The target is a DUF3263 domain-containing protein from Rhodococcus.

Target sequence: MTEKLGDALIDFALRWAPFGGPNDDDLLVEFGMTSRTYYNRLARALRVRPPAEVGEDIHRALLALCYRPHTTSYESEPSHMT

Starting nanobody, numbered sequentially along the chain: QVQLQESGGGLVQAGGSLRLSCAASGSISNILFMGWYRQAPGKEREFVATIYTGGIILYADSVKGRFTISRDNAKNTVYLQMNSLKPEDTAVYYCAVGLIITGRGGGIPTYWGQGTQVTVSS

This is the structural model for those sequences.
Amino acid sequence: MTEKLGDALIDFALRWAPFGGPNDDDLLVEFGMTSRTYYNRLARALRVRPPAEVGEDIHRALLALCYRPHTTSYESEPSHMT
Amino acid sequence: QVQLQESGGGLVQAGGSLRLSCAASGSISNILFMGWYRQAPGKEREFVATIYTGGIILYADSVKGRFTISRDNAKNTVYLQMNSLKPEDTAVYYCAVGLIITGRGGGIPTYWGQGTQVTVSS
């Protein structure tokens, strides 16, 4: 039996869609991938799949997630919680 | 905006069944998914089940075979049929609805219900 990496990437994106996508730690634990590697591979997997196979709206939404600006939360101040 | 009306929670004995409902109204012309998440006392909110517009259905491993998600497109309502309930299923269950925004812009706007309590006694 052969597991398809592309299907696994798509299913994971769908599980995390309500939260704005998986975070970097989730991607490392699940796939051993950086965010950049994950979204590059997800975009390739989506491009070889006809939109009708995944669903046109889903396909469009997942591609949009792949190309959204990456937002990294970081702090550089030594201050109280606000 | 999107309004979510949840119902169907309650107290049930282990082995019993409940059916949750969540009706979406408002600006809902582009629903991508509707689904259920839950939060048990002292735990983080976790995925339970979602149904996507293309018909893709996902379940958490802990509920596969016991829970069934379905959708009535005419009513923009999602249901969660919960069978063979266990005390571990005790949680507040939240409905989630995600929309696609056409045109430029990122993300999938997601709206959450207020939650409905499900309590499974042993």

All structures and effects described here are computed predictions, and none has been confirmed by experiment.

## Trial 1

Thr110Leu, in the binder's CDR3, is predicted to destabilize the complex. Thr110 rests against target Pro18, whereas the leucine variant cannot be placed on the target with confidence. The larger side chain may crowd the proline, but this is uncertain without a reliable structure. The starting design remains the incumbent.

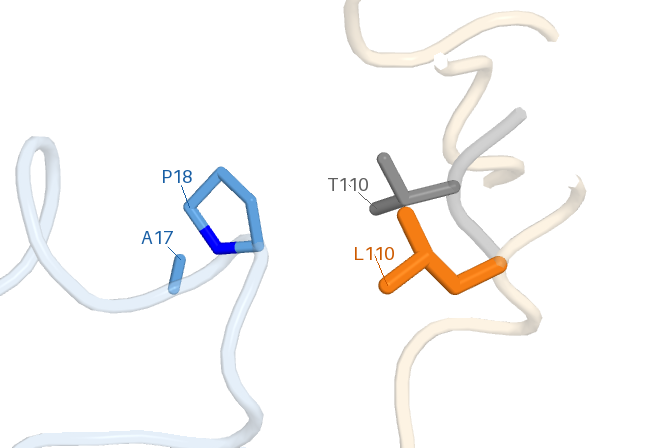
Thr110Leu beside target Ala17 and Pro18, with the old side chain in gray, the new one in orange and target residues in blue. Dashes in these pictures mark polar contacts in a single prediction; the text counts only contacts that most of the models share.

## Trial 2

The CDR2 change Tyr52Gln ranks lower than the incumbent. Tyr52 hydrogen-bonds to the backbone of target Leu14 and lies against target Leu14 and Ile58. Glutamine can also form hydrogen bonds but lacks the broad aromatic face, which may be why no dependable binding geometry emerges. Tyrosine stays.

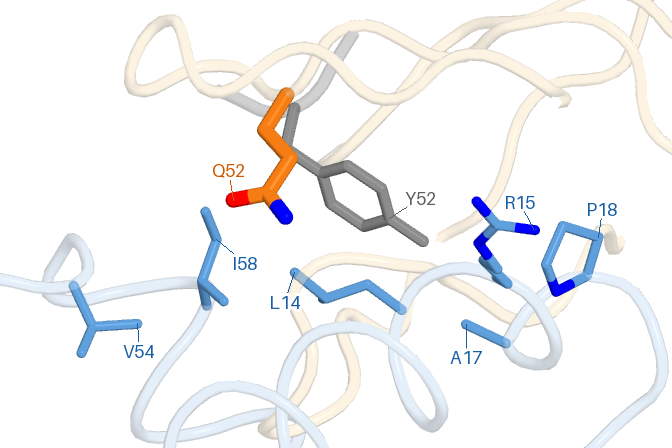
Tyr52Gln, overlaid on the incumbent's pose, near target Leu14, Val54 and Ile58.

## Trial 3

With Phe33Leu in CDR1, the design is expected to be a much stronger binder. Phenylalanine touches target Ala17 and Pro18, and leucine retains only Pro18. Elsewhere, binder Leu58 gains contact with target Asp11, and binder Ile108 with target Ala61. A smaller hydrophobic residue probably lets the surrounding surfaces settle closer together. This variant becomes the incumbent.

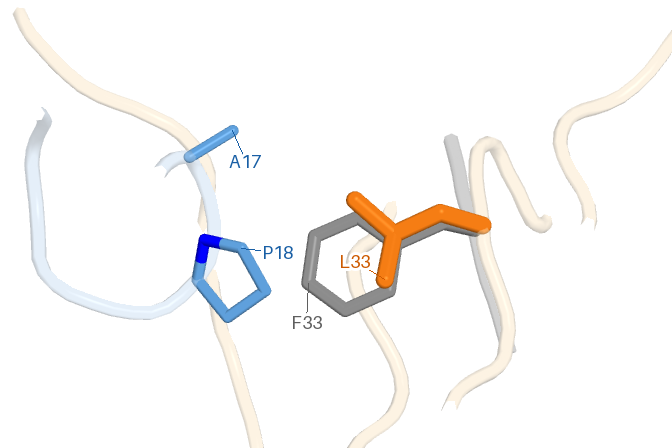
Phe33Leu with target Ala17 and Pro18.

## Trial 4

Thr50Ile, in CDR2, is predicted to be advantageous. The threonine only grazes target Leu14, while isoleucine reaches target Pro18. Replacing a hydroxyl with a longer hydrocarbon branch plausibly extends the nonpolar surface around the proline ring, which binder Leu33 also contacts. Ile50 is carried forward with Leu33.

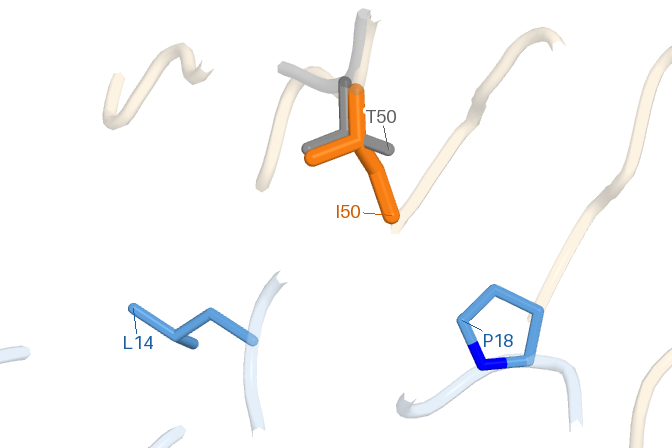
Thr50Ile with target Leu14 and Pro18.

## Trial 5

The predicted effect of Leu32Ile in CDR1 is negative. Both isomers contact target Asp57 and Ile58, but the variant loses the contact between binder Ile101 and target Ala61. Branching closer to the backbone may fit less well here and disturb CDR3. The incumbent keeps Leu32.

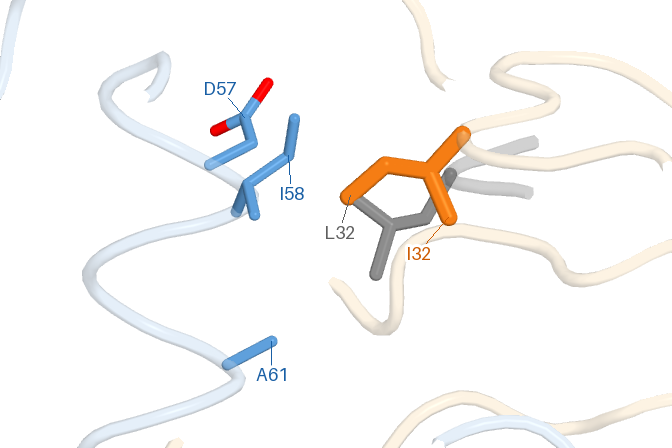
Leu32Ile with target Asp57, Ile58 and Ala61.

## Trial 6

Tyr52Glu is predicted to destabilize the complex severely. Glutamate still touches target Ile58 but loses both the hydrogen bond and the nonpolar contact with target Leu14. The binder shifts: its Ile56 now meets Leu14, while its Leu33 and Ile50 leave target Pro18 and its Ile101 leaves target Ala61. A carboxylate cannot donate a hydrogen bond and probably suits this hydrophobic patch poorly. The change is discarded.

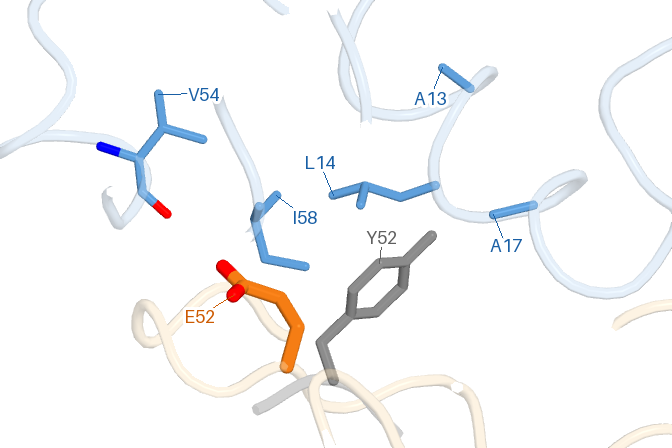
Tyr52Glu among target Leu14, Val54 and Ile58.

## Trial 7

Together, Leu33Lys in CDR1 and Ile108Pro in CDR3 rank far below the incumbent. Leu33 normally contacts target Pro18, and Ile108 contacts target Ala17 and Ala61, but the variant has no reliable modelled placement. Lysine brings charge to a nonpolar contact and proline constrains the loop backbone, so either could be responsible. Neither is retained.

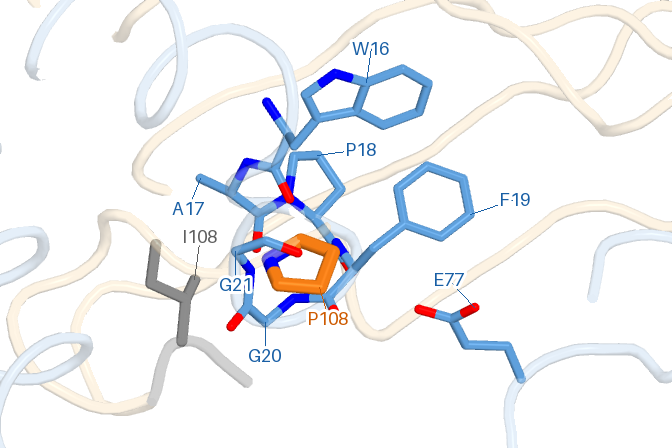
Ile108Pro, overlaid on the incumbent's pose, near target Trp16, Ala17, Pro18 and Phe19.

## Trial 8

Leu58Ile, in the binder's CDR2, gives what is expected to be a weaker binder. Either side chain lies against target Leu14, so the contacts do not explain the difference. A subtle preference for leucine's shape is possible, and Leu58 is kept.

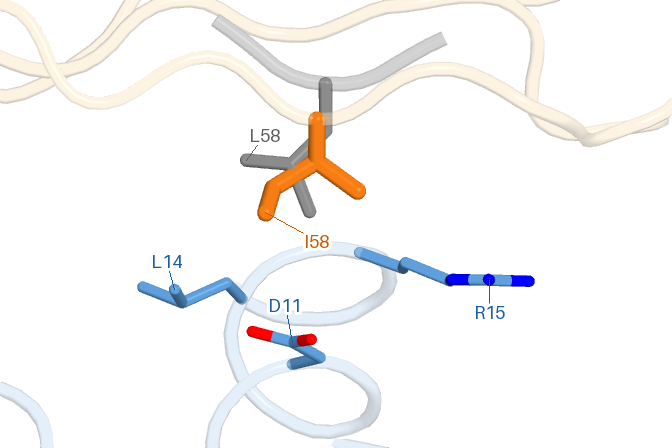
Leu58Ile with target Asp11, Leu14 and Arg15.

## Trial 9

Tyr52Leu is predicted to be highly damaging. Leucine preserves the nonpolar contacts with target Leu14 and Ile58 but cannot make the side-chain hydrogen bond to the Leu14 backbone. The binder moves, with its Ile50 trading target Pro18 for Leu14, its Leu33 leaving Pro18 and its Ile101 leaving target Ala61. Hydrophobicity alone thus appears insufficient, and tyrosine's ring and hydroxyl may together hold the binder in register. The incumbent stands.

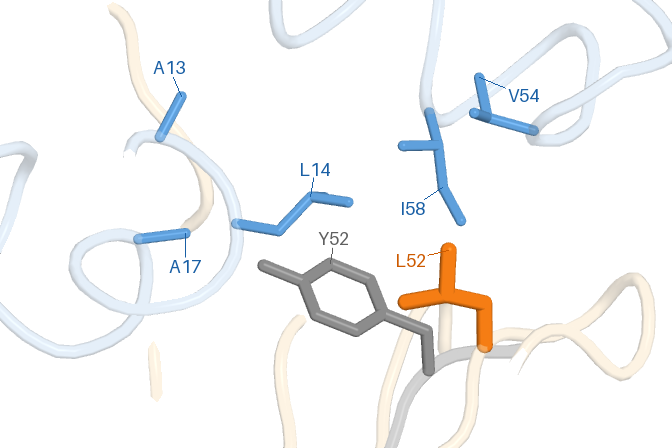
Tyr52Leu among target Leu14, Val54 and Ile58.

## Trial 10

Gly54Asn in CDR2 and Gly106Asp in CDR3 are jointly predicted to stabilize the complex. Binder Gly54 has no persistent contact, whereas Asn54 hydrogen-bonds to the backbone of target Val54 and touches target Ile58. Binder Ile56 loses its firm contact with Val54. Gly106 brushes target Ala64 and Arg68, and Asp106 only brushes Arg68, although their opposite charges could help. The new hydrogen bond is the more visible explanation, but the two effects cannot be separated. Both changes enter the incumbent.

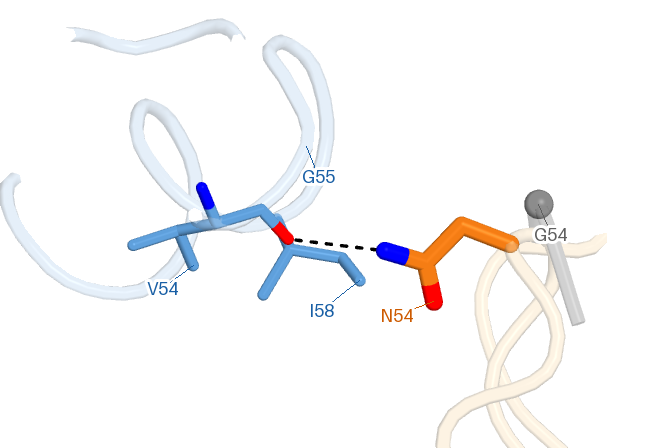
Gly54Asn with target Val54, Gly55 and Ile58.

## Trial 11

The CDR3 pair Ile100Thr and Gly107Gln ranks about level with the incumbent. Threonine maintains isoleucine's contact with target Asp57, and glutamine firms up a marginal contact with target Arg68. Binder Thr53 gains target Ile58 and binder Arg104 gains target Tyr67, while binder Tyr94 loses target His80. These gains and losses may offset one another, and the pair is not adopted.

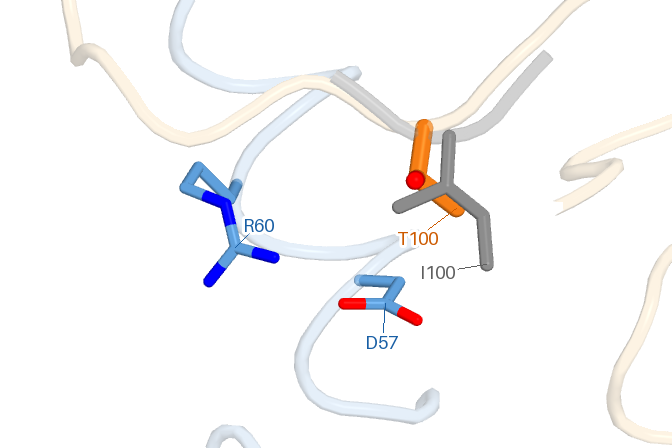
Ile100Thr with target Asp57 and Arg60.

## Trial 12

For Ile108Tyr, the predicted effect is negative. Tyrosine keeps isoleucine's contact with target Ala61 and also reaches target Ala17, hydrogen-bonding to its backbone. However, the binder is displaced and its Ile101 loses contact with target Arg60. Accommodating the ring seems to cost more than the hydrogen bond returns, so Ile108 remains.

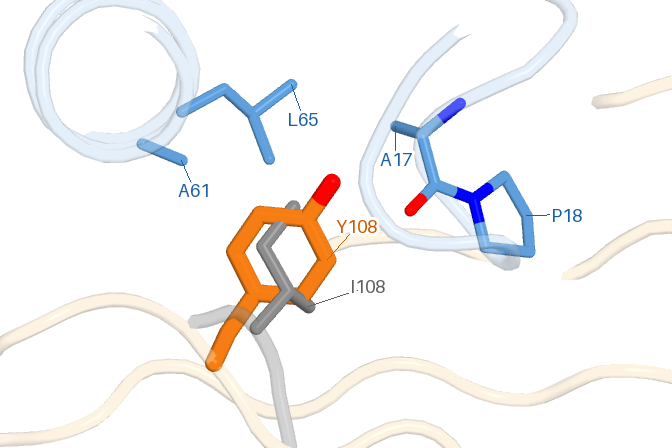
Ile108Tyr with target Ala17, Pro18, Ala61 and Leu65.

## Trial 13

Combining Tyr52Arg with Ile100Met is expected to give a much weaker binder. Arginine still touches target Leu14 and Ile58, forms a salt bridge with target Asp11, and hydrogen-bonds to the backbone of target Val54 instead of Leu14. Methionine adds target Arg60 to the existing Asp57 contact.

The pose changes, however. Binder Ile50 gains target Leu14, but binder Leu32, Leu33 and Tyr37 lose target Ile58, Pro18 and Trp16, respectively. This resembles the displacement seen with glutamate and leucine at position 52, although methionine may contribute. Both changes are dropped.

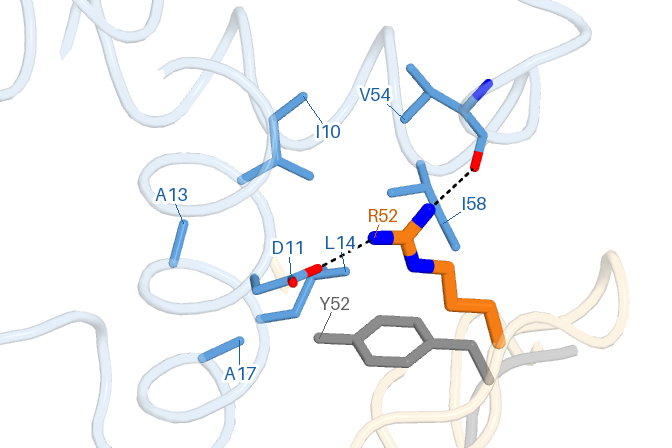
Tyr52Arg among target Asp11, Leu14, Val54 and Ile58.

## Trial 14

Leu32Val ranks below the incumbent. The shorter valine keeps target Ile58 but no longer reaches target Asp57. Binder Ile56 gains target Leu14, while binder Tyr94, Ala96 and Ile101 lose target His80, Pro18 and Arg60, respectively. Valine, like isoleucine, branches at its beta carbon, which suggests that leucine's shape matters here. Leu32 is retained.

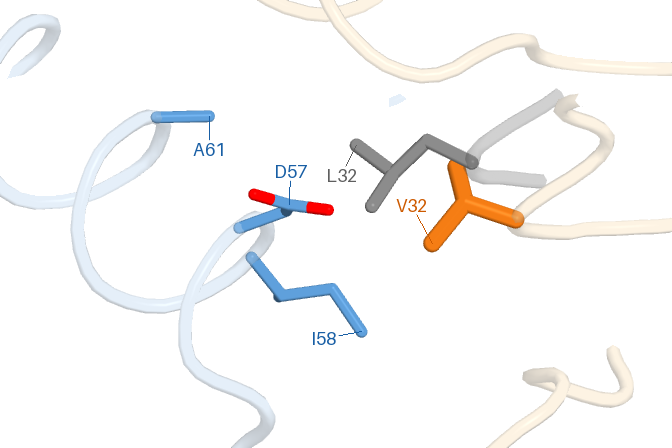
Leu32Val with target Asp57, Ile58 and Ala61.

## Trial 15

Ile108Thr is predicted to destabilize the complex markedly. Isoleucine sits against target Ala61, which the smaller, polar threonine scarcely reaches. Binder Tyr94, Ala96 and Ile101 again lose their respective contacts with target His80, Pro18 and Arg60. Taken with the tyrosine result, this suggests that a medium-sized nonpolar residue seats CDR3 best. The incumbent is unchanged.

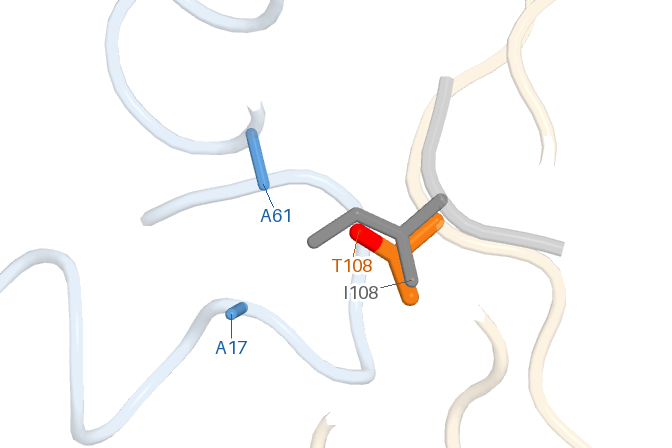
Ile108Thr with target Ala17 and Ala61.

## Trial 16

Ile57His in CDR2 and Ile100His in CDR3 are together predicted to be damaging. Binder position 57 makes no lasting target contact with either residue, and His100 touches target Asp57 as isoleucine does. Binder Ile108 even gains target Ala17. The contacts neither account for the decline nor show which histidine causes it, and both are set aside.

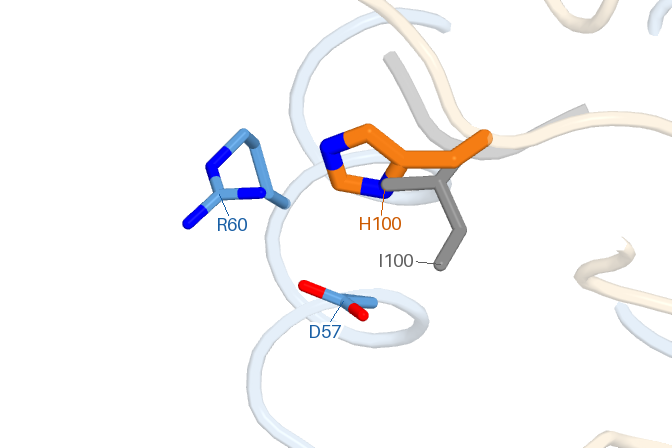
Ile100His with target Asp57 and Arg60.

## Trial 17

The adjacent CDR2 changes Gly55Pro and Ile56Thr are predicted to be tolerated, with no clear gain or loss. Binder position 55 stays clear of the target in both designs. Ile56 skims target Leu14, Val54 and Ile58, and threonine skims only Leu14. Binder Ile101 loses target Arg60 without evident penalty. This part of the loop appears peripheral, and the incumbent stays.

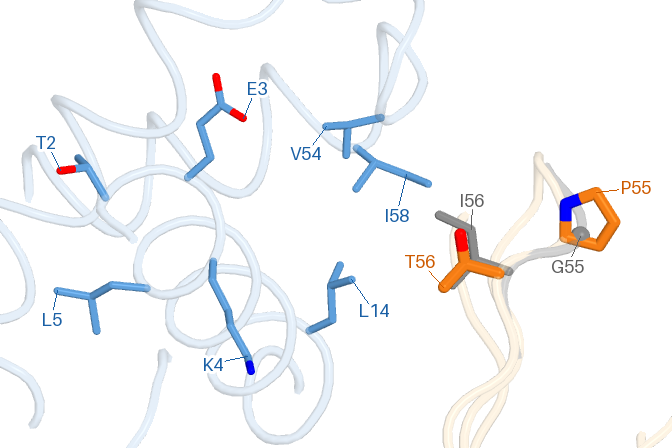
Gly55Pro and Ile56Thr near target Leu14, Val54 and Ile58.

## Trial 18

Ile56Phe leaves the ranking essentially unchanged. Phenylalanine makes only glancing contact with target Leu14 and Val54, much as isoleucine does, so its extra bulk apparently finds little to cover. A new hydrogen bond from binder framework residue Gln39 to the backbone of target Met81 brings no net benefit. The change is not carried forward.

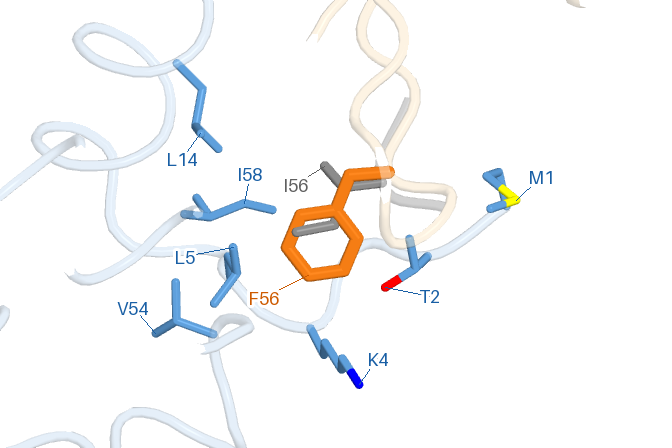
Ile56Phe near target Leu14, Val54 and Ile58.

## Trial 19

Ile56Ser is expected to make a weaker binder. Serine gives up even the light contacts of isoleucine with target Leu14, Val54 and Ile58, and binder Ala96 loses target Pro18. Since phenylalanine is tolerated, as is threonine alongside Pro55, the position may simply need enough bulk to stay within reach of the target. Ile56 is kept.

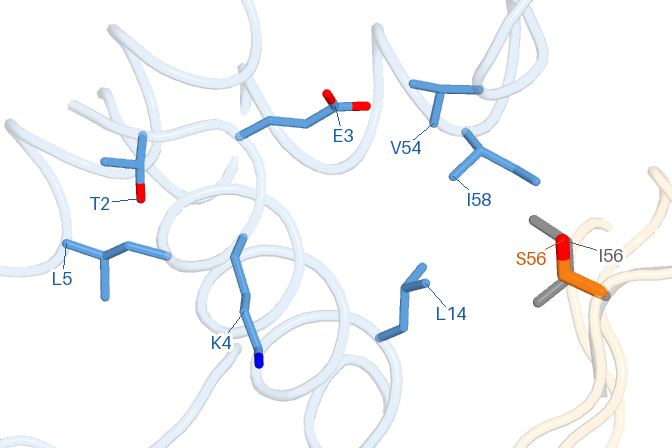
Ile56Ser near target Leu14, Val54 and Ile58.

## Final design and target preferences

The best design is the incumbent from trial 10, carrying Phe33Leu, Thr50Ile, Gly54Asn and Gly106Asp. It ranks far higher than the starting nanobody, and its interface is predicted with confidence.

Final sequence: QVQLQESGGGLVQAGGSLRLSCAASGSISNILLMGWYRQAPGKEREFVAIIYTNGIILYADSVKGRFTISRDNAKNTVYLQMNSLKPEDTAVYYCAVGLIITGRGDGIPTYWGQGTQVTVSS

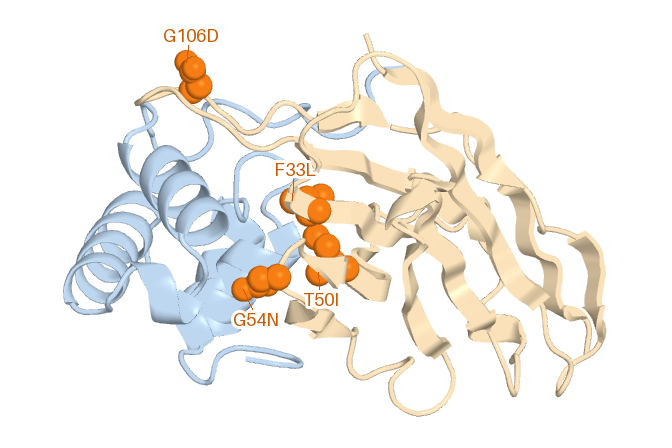
The whole final complex, with the target in pale blue, the binder in pale orange and side chains that differ from the start as orange spheres.

The predictions favor a closely fitted, largely nonpolar surface around the target's Pro18 and Phe19 loop. Binder Leu33, Ile50, Ala96 and Thr110 surround Pro18, with leucine much preferred to phenylalanine at 33, isoleucine to threonine at 50, and threonine to leucine at 110. Framework residues complete this surface, although none of these is varied here. Binder Tyr37 and Trp112 cover Pro18 and Phe19, Arg45 meets Phe19, and Phe47 lies against target Arg15 and Trp16. Tyr37 also hydrogen-bonds to the Arg15 backbone.

On the target's helices, the predictions favor nonpolar contact combined with hydrogen bonds to the backbone. Binder Tyr52 supplies both at target Leu14 while also touching target Ile58, and every replacement tried ranks lower. Binder Asn54, introduced together with Asp106, bonds to target Val54, and binder Ile101 makes a backbone hydrogen bond with target Arg60. Leucine is preferred at binder position 32, against target Asp57 and Ile58, and at binder position 58, against target Asp11 and Leu14. Isoleucine best suits binder position 108, against target Ala61. Binder position 56 is more permissive.

The predictions argue against replacing Tyr52, using beta-branched residues at binder positions 32 and 58, placing a small polar residue or a bulky ring at 108, and shrinking 56 to serine. They also caution against new hydrogen bonds or salt bridges that come at the cost of displacing the binder from its existing contacts.